# Fitting a nanobody to a helical surface of a Paenibacillus phosphatase

The site on this Paenibacillus protein tyrosine/serine phosphatase posed a problem of mixed chemistry. Its largely helical surface set leucines, isoleucines and phenylalanines among charged residues, so a nanobody had to cover nonpolar patches without stranding charges. All structures and binding outcomes here were predictions from modelled interfaces, not measurements.

Target sequence: MTHYAIDPVSRIIPYQGANNFRDMGGYETEDGRRVKYGLFFRSAELHGLTENDLLHLHTLGIRTVLDYRHEQEAALKPDPAIAGAVYECIPAFAADLPIAAAQSHTMEELLGGAQTGGFGPEMLAGFYAKLPFGNASYRRLMDLIQEPERLGLLHHCAAGKDRTGVGSALILLALGVPEETVMLDYLLTNEGLASFKAEILARIAPALDERALQGFQAIMAAKPEYLNAALDAIKERYGSYEAYFEQEYGLTAGRLDALRSYCLETI

Starting nanobody: QVQLVESGGGLVRTGGSLRLSCAASGSDLQMEIVKWYRQAPGLQREWIATIVDWWAVLYASSVEGRFTGSRENEETVYLYLNNLEPEDTAVYYCEVGEIKDPKDYWGQGTQVTVSS

The predicted pose of the binder on its target:
Amino acid sequence: MTHYAIDPVSRIIPYQGANNFRDMGGYETEDGRRVKYGLFFRSAELHGLTENDLLHLHTLGIRTVLDYRHEQEAALKPDPAIAGAVYECIPAFAADLPIAAAQSHTMEELLGGAQTGGFGPEMLAGFYAKLPFGNASYRRLMDLIQEPERLGLLHHCAAGKDRTGVGSALILLALGVPEETVMLDYLLTNEGLASFKAEILARIAPALDERALQGFQAIMAAKPEYLNAALDAIKERYGSYEAYFEQEYGLTAGRLDALRSYCLETI
Amino acid sequence: QVQLVESGGGLVRTGGSLRLSCAASGSDLQMEIVKWYRQAPGLQREWIATIVDWWAVLYASSVEGRFTGSRENEETVYLYLNNLEPEDTAVYYCEVGEIKDPKDYWGQGTQVTVSS
Repeated sequence: MTHYAIDPVSRIIPYQGANNFRDMGGYETEDGRRVKYGLFFRSAELHGLTENDLLHLHTLGIRTVLDYRHEQEAALKPDPAIAGAVYECIPAFAADLPIAAAQSHTMEELLGGAQTGGFGPEMLAGFYAKLPFGNASYRRLMDLIQEPERLGLLHHCAAGKDRTGVGSALILLALGVPEETVMLDYLLTNEGLASFKAEILARIAPALDERALQGFQAIMAAKPEYLNAALDAIKERYGSYEAYFEQEYGLTAGRLDALRSYCLETI
Repeated sequence: QVQLVESGGGLVRTGGSLRLSCAASGSDLQMEIVKWYRQAPGLQREWIATIVDWWAVLYASSVEGRFTGSRENEETVYLYLNNLEPEDTAVYYCEVGEIKDPKDYWGQGTQVTVSS
């Protein structure tokens, strides 16, 4: 097996053609078990994976790809074929997070038309707060994780930060990973996107004024307040993660136990 | 061969609105980064807005709240110009590129004229 160098803290697999790619295994759960490696992977978009990347990816045993991107995003940058994997694309938002173009006749209103400033951290946190509810992508995610034959599950969006970040948090919470650890995994995205963000900044920063630069950096960062907007909304609406999983997805205590028996290992 | 065409300019009264478009054709160029600039006669080219893929639209302070950038599809982006003032009179250009490719492409521009 060709081993890419993996930073033990970041867990990021440094593919040439994909950012923010990592195995979600190895986190300790509240009951003292550990998430198995090889079951759950998260990533930014996969369109740029090289032939060498794909050879390594094949060794990971990916059986399902769940793509959270909007149809236009996916059509523009289609995933490569991954041998042995079933591909499913179910948009986690009605439109892309920074630009909600596909389902809205009011893109100008969303982006702050004549009356408002540009897109920023408050608007992004607001989108996070909406993601966990009535979401066809996360309903499918919760079904897939209960099917052992569908794991190696690779789930992704464009940057692997927002739609994938919430999806990843839901997986880890369902497995009993402490909220503090879930946040650490989310924030690892800042390392996972560092090179990508630098490439974009090299292209755009010379033209930007200070306000635009700060806004971009805030949007491209993984920040605690973003993920907390989603997690706090869940707790406010359902009172607990257990109630959320049961009422939103039918993941009863018995089903959560079965999921954990398969996905967790004793240390 | 890449062809970029800006369109939608014209003559409009103060307070009016226009929709500019930047359209790519003739290649598989992905419009990952679309920058809008304007240049009035005798002045330096001024950055107006940048559309970063499907993730973000960034605006110069001079136009924020009045101008709105959007992506229509993989081949076309728009810049909506609202509440136009005479000082918005300029030739408006789009510059298009990809994140990992340093080559940028420019259109020939579209004239916007705002009368009092």

Residues are numbered sequentially along each chain, not by an antibody scheme. Each round mutated the best nanobody so far, called the parent sequence.

## Round 1: Ser97 and Tyr104

Serine in place of Gly97 and tyrosine in place of Asp104, both in CDR3, were predicted to weaken binding. Asp104 had formed a salt bridge with the target's Arg203, which the tyrosine only grazed. Position 97 made marginal contact either way, so the lost charge pair was the likelier cause.

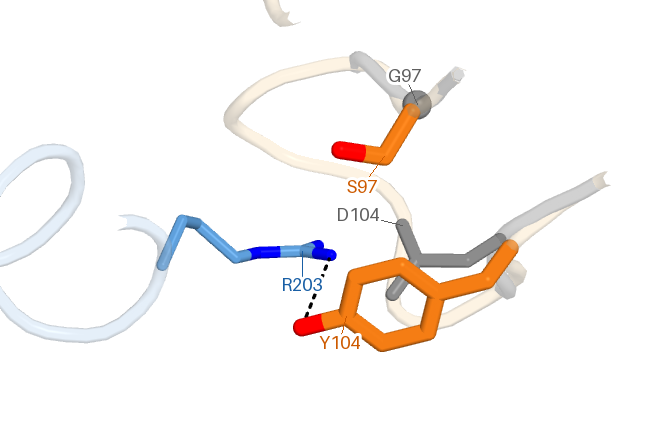
Serine in place of Gly97 and tyrosine in place of Asp104 beside target Arg203, with old side chains gray, new ones orange and target residues blue. Each close-up shows one of several predicted models, with close polar atoms joined by dashes; some don't hold up in repeat predictions, and the text doesn't count them.

## Round 2: Asn30, Leu59 and Arg103

With asparagine in place of Gln30 (CDR1), leucine in place of Tyr59 (CDR2) and arginine in place of Lys103 (CDR3), the predicted effect was positive. All three positions had only brushed the target, and none gained a firm contact. The pose shifted, bringing the binder's Trp55 onto target Met220 and taking its Val52 off target Phe216. These contacts did not clearly explain the gain. The variant became the parent sequence.

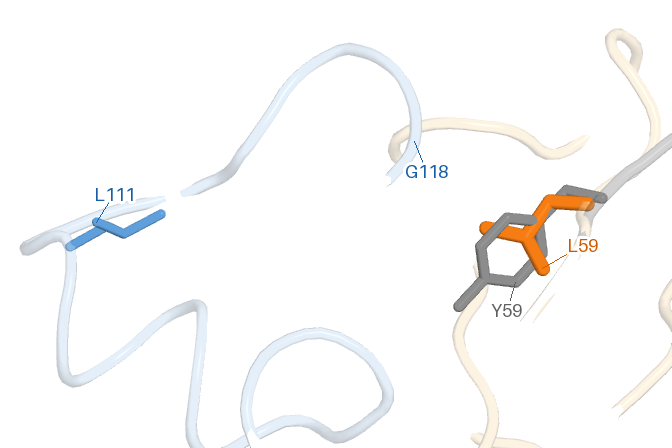
Leucine in place of Tyr59, with target Leu111 and Gly118.

## Round 3: Asp52 and His55

Aspartate in place of Val52 and histidine in place of Trp55 were computed to be strongly unfavorable, and no reliable pose emerged. In the parent sequence, these CDR2 residues had covered nonpolar target side chains: Val52 lay on Ile204, and Trp55 on Ile200, Phe216 and Met220. Burying a carboxylate and a smaller, more polar ring there was probably costly.

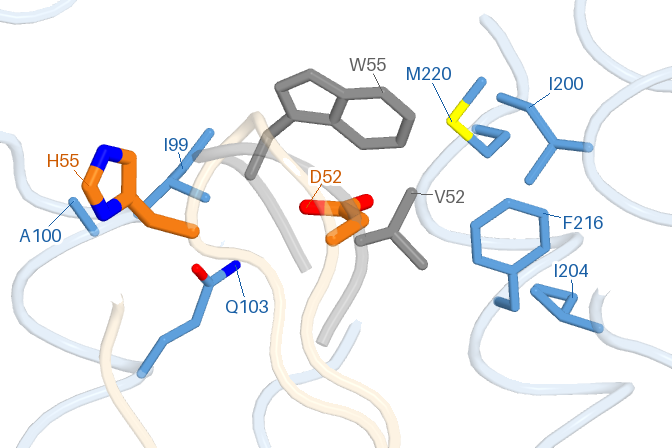
Aspartate in place of Val52 and histidine in place of Trp55, overlaid on the parent pose near target Ile200, Ile204, Phe216 and Met220.

## Round 4: Tyr97, Ser101 and Glu104

A variant with tyrosine in place of Gly97, serine in place of Asp101 and glutamate in place of Asp104 was predicted to bind more weakly. Tyr97 packed against target Arg203 and hydrogen-bonded to its backbone, while position 101 kept its own backbone bond to that arginine. However, Glu104 failed to reproduce the salt bridge, and the binder's Glu98 lost its backbone bond to Arg203. Keeping the charge was apparently not enough without the geometry.

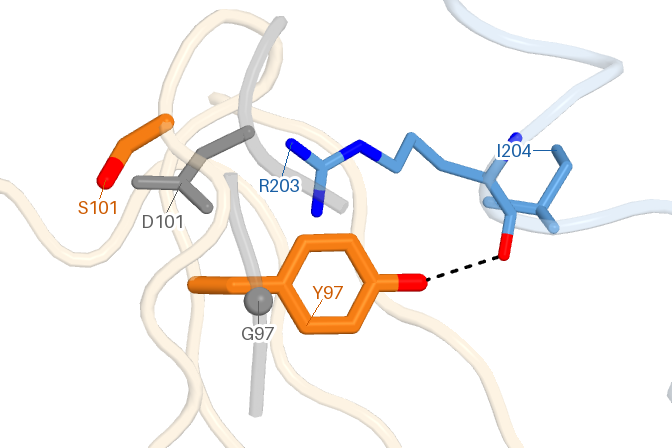
Tyrosine in place of Gly97 and serine in place of Asp101, with target Arg203 and Ile204.

## Round 5: Glu97 and Asp98

The predicted effect of glutamate in place of Gly97 and aspartate in place of Glu98 was negative. Glu97 added a salt bridge to target Arg203, and position 98 retained its backbone bond. Further along CDR3, though, Ile99 left target Phe196, and Lys100 lost both its packing and its salt bridge with target Glu199. The new charge pair seemed to come at the expense of the loop's fit.

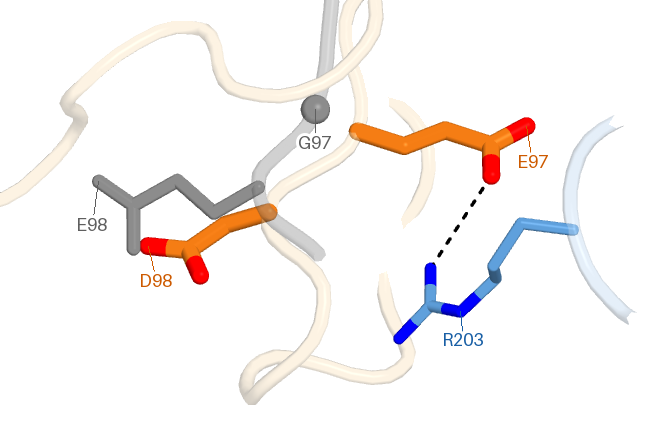
Glutamate in place of Gly97 and aspartate in place of Glu98, beside target Arg203.

## Round 6: Tyr58 and Val98

Tyrosine in place of Leu58 and valine in place of Glu98 were predicted to weaken binding sharply. Leu58, in CDR2, had rested on target Leu208 and Phe216. Tyrosine kept both and added Ala212, and Val98 preserved the backbone bond to target Arg203. But the pose moved, framework Trp47 lost target Ala212, and the binder's Lys100 stopped packing on target Glu199. The larger ring may have crowded its neighbors, although the valine could also have contributed.

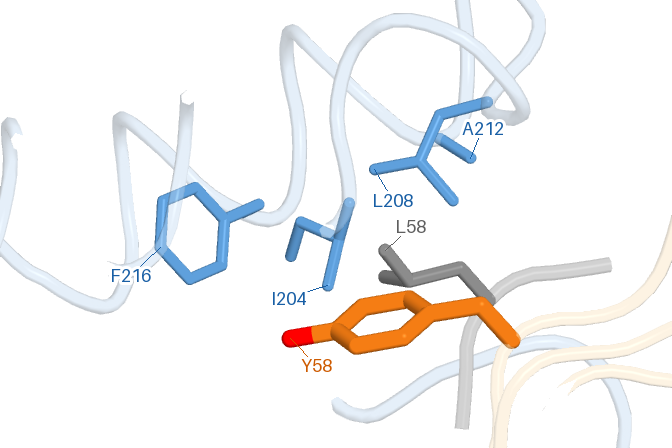
Tyrosine in place of Leu58, with target Ile204, Leu208, Ala212 and Phe216.

## Round 7: Gly56 and Ile58

Glycine in place of Ala56, together with isoleucine in place of Leu58, was computed to be unfavorable. Position 56 had no stable contact before or after. Ile58 kept target Phe216 but traded Leu208 for Ala212, and the binder's Trp54 slipped off target Gln72. Branching nearer the backbone may have fitted less well, or glycine may have loosened CDR2.

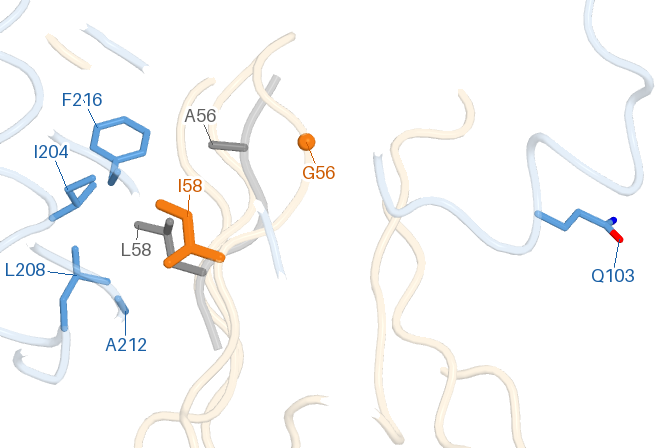
Glycine in place of Ala56 and isoleucine in place of Leu58, with target Leu208, Ala212 and Phe216.

## Round 8: Leu33 and Ile56

With leucine in place of Ile33 and isoleucine in place of Ala56, the nanobody was predicted to bind more tightly. Ile56 reached target Phe216 and Met220, covering nonpolar surface that alanine had not, which plausibly drove the gain. Leu33, in CDR1, kept target Arg203 but gave up Ile204. As the pose shifted, the binder's Ile99 gained a backbone bond to Arg203 and left target Phe196, while Lys100 lost its packing on target Glu199. Both mutations were carried forward.

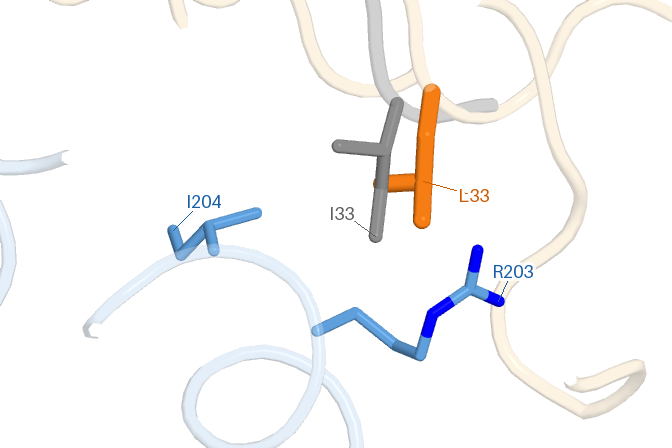
Leucine in place of Ile33, beside target Arg203 and Ile204.

## Round 9: Leu56, Lys58 and Thr104

Leucine in place of Ile56, lysine in place of Leu58 and threonine in place of Asp104 had a strongly negative predicted effect, leaving no trustworthy pose. The mutations put a charge where Leu58 had met target Leu208 and Phe216, removed the salt-bridge partner of target Arg203, and reshaped the side chain lying on target Phe216 and Met220. The first two looked the more damaging, but their effects could not be separated.

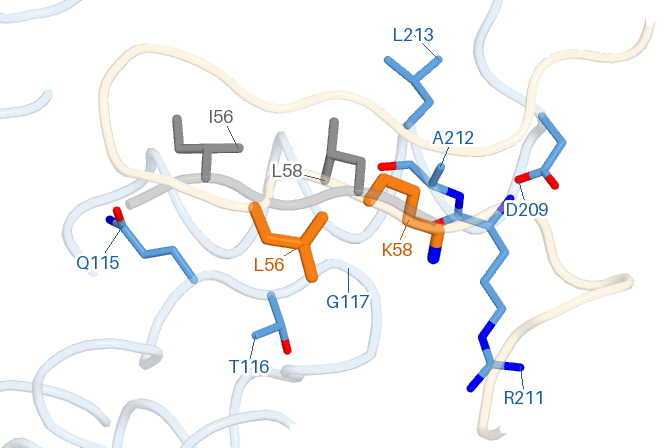
Leucine in place of Ile56 and lysine in place of Leu58, overlaid on the parent pose near target Asp209, Arg211, Ala212 and Leu213.

## Round 10: Asn54 and Asn100

Asparagine in place of both Trp54 and Lys100 was predicted to weaken binding greatly. The tryptophan had spread across target Gln72, Glu73 and Leu76 and hydrogen-bonded to the backbone of Gln72, whereas Asn54 retained only Leu76. Asn100 scarcely reached target Glu199, the lysine's salt-bridge partner. The pose shifted too, probably because two separate anchors had been shortened at once.

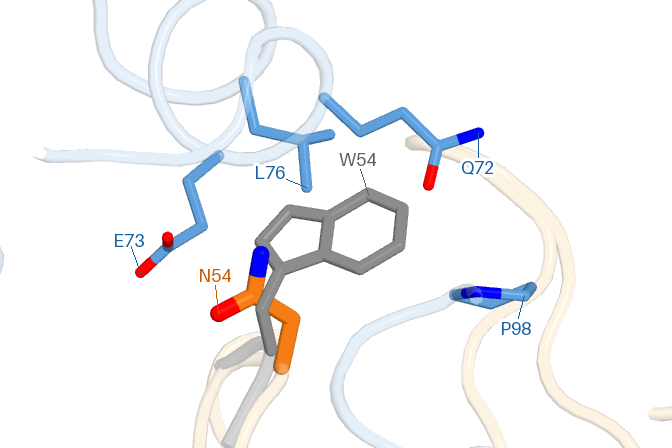
Asparagine in place of Trp54, with target Gln72, Glu73, Leu76 and Pro98.

## Round 11: Leu57 and Glu101

Leucine in place of Val57 and glutamate in place of Asp101 left predicted binding essentially unchanged. Val57 had made no lasting contact, and leucine merely skimmed target Gln115 and Phe119. Position 101 bonded to target Arg203 through its backbone, which glutamate could do equally well. A little extra packing elsewhere brought no clear benefit, and the parent sequence was retained.

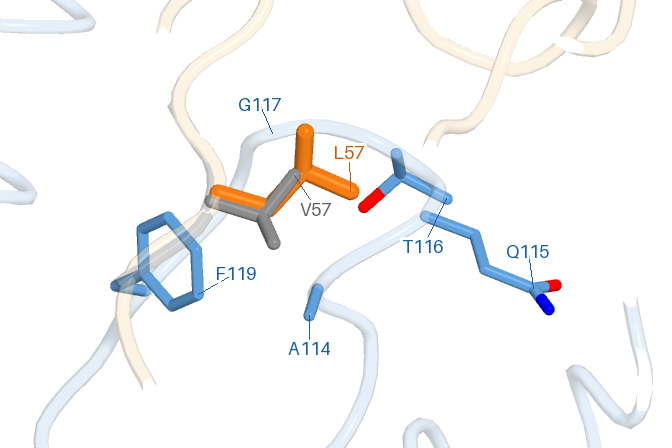
Leucine in place of Val57, near target Gln115 and Phe119.

## Round 12: Leu30 and Trp35

Leucine in place of Asn30 and tryptophan in place of Lys35, both in CDR1, were predicted to strengthen binding. Position 30 had by now settled on target Leu76, and leucine offered a nonpolar match. Trp35 gave up the lysine's hydrogen bond to the backbone of target Arg203 but packed on both Arg203 and Ile204. Elsewhere, the binder's Trp55, Ile56 and Ile99 picked up target Met107, Ile219 and Phe196, respectively. Broader packing likely outweighed the lost hydrogen bonding, and this became the parent sequence.

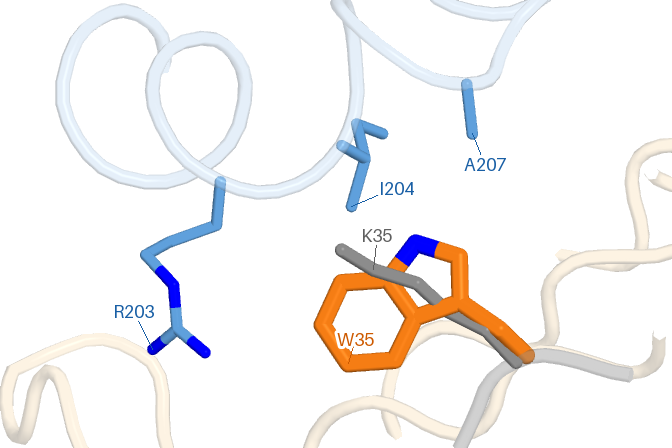
Tryptophan in place of Lys35, with target Arg203, Ile204 and Ala207.

## Round 13: Val35 and Thr58

A nanobody with valine in place of Trp35 and threonine in place of Leu58 was predicted to bind far more weakly. Val35 fell short of target Arg203 and Ile204, and Thr58 only brushed target Leu208, Ala212 and Phe216. Both smaller side chains presumably left gaps. The binder's Glu32 also came near the like-charged target Glu45.

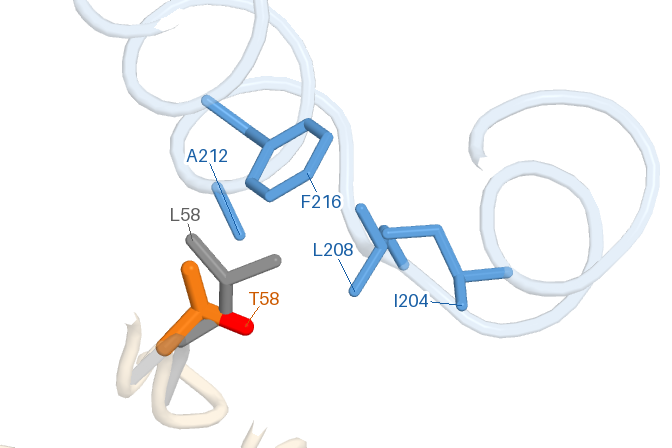
Threonine in place of Leu58, with target Ile204, Leu208, Ala212 and Phe216.

## Round 14: Phe54 and Gln100

Phenylalanine in place of Trp54 and glutamine in place of Lys100 were computed to be about neutral. Phe54 lost the backbone hydrogen bond but still covered target Gln72, Glu73 and Leu76, and added the target's Ile99. Gln100 replaced the salt bridge to target Glu199 with a hydrogen bond and packing. Set against the two asparagines, this suggested that ring coverage and reach mattered more than the exact polar interactions. The parent sequence stayed.

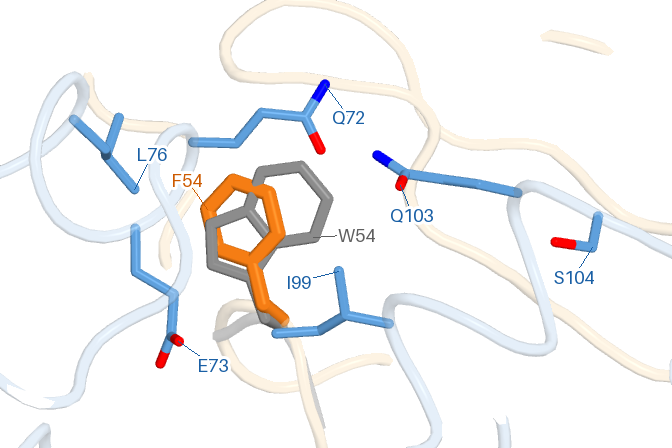
Phenylalanine in place of Trp54, with target Gln72, Glu73, Leu76 and Ile99.

## The resulting nanobody

The best design came from round 12. It carried Leu30, Leu33, Trp35, Ile56, Leu59 and Arg103, and was predicted to bind far more tightly than the starting nanobody, with a confidently modelled interface.

Final sequence: QVQLVESGGGLVRTGGSLRLSCAASGSDLLMELVWWYRQAPGLQREWIATIVDWWIVLLASSVEGRFTGSRENEETVYLYLNNLEPEDTAVYYCEVGEIKDPRDYWGQGTQVTVSS

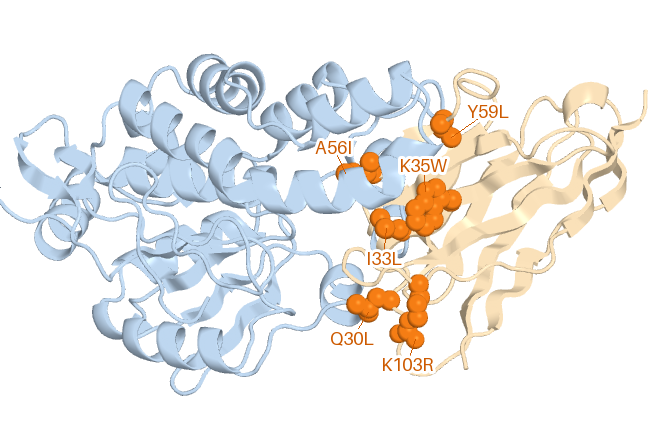
The final complex, with the target pale blue, the nanobody pale orange and the side chains that differ from the start as orange spheres.

## What this target wants

The predictions favored nonpolar coverage of the target's helices, though mutations always came in groups and individual credit remained an inference. The preferred binder had tryptophan at 35 over target Arg203 and Ile204, isoleucine at 56 on Phe216 and Ile219, and leucine at 58 on Leu208 and Phe216. It kept hydrophobic Val52 and Trp55, while Leu30 and an aromatic ring at 54 covered target Leu76.

In CDR3, the predictions favored glycine at 97, aspartate at 104 to pair with target Arg203, and lysine or glutamine at 100 to reach target Glu199. Framework Trp47, Ser61 and Glu64 also met the target, at Leu208, Asp209 and Arg211 respectively, but were never varied. The changes to avoid were charges on the nonpolar patch, small side chains at 35 or 54, replacements for Leu58, and new contacts that displaced existing ones.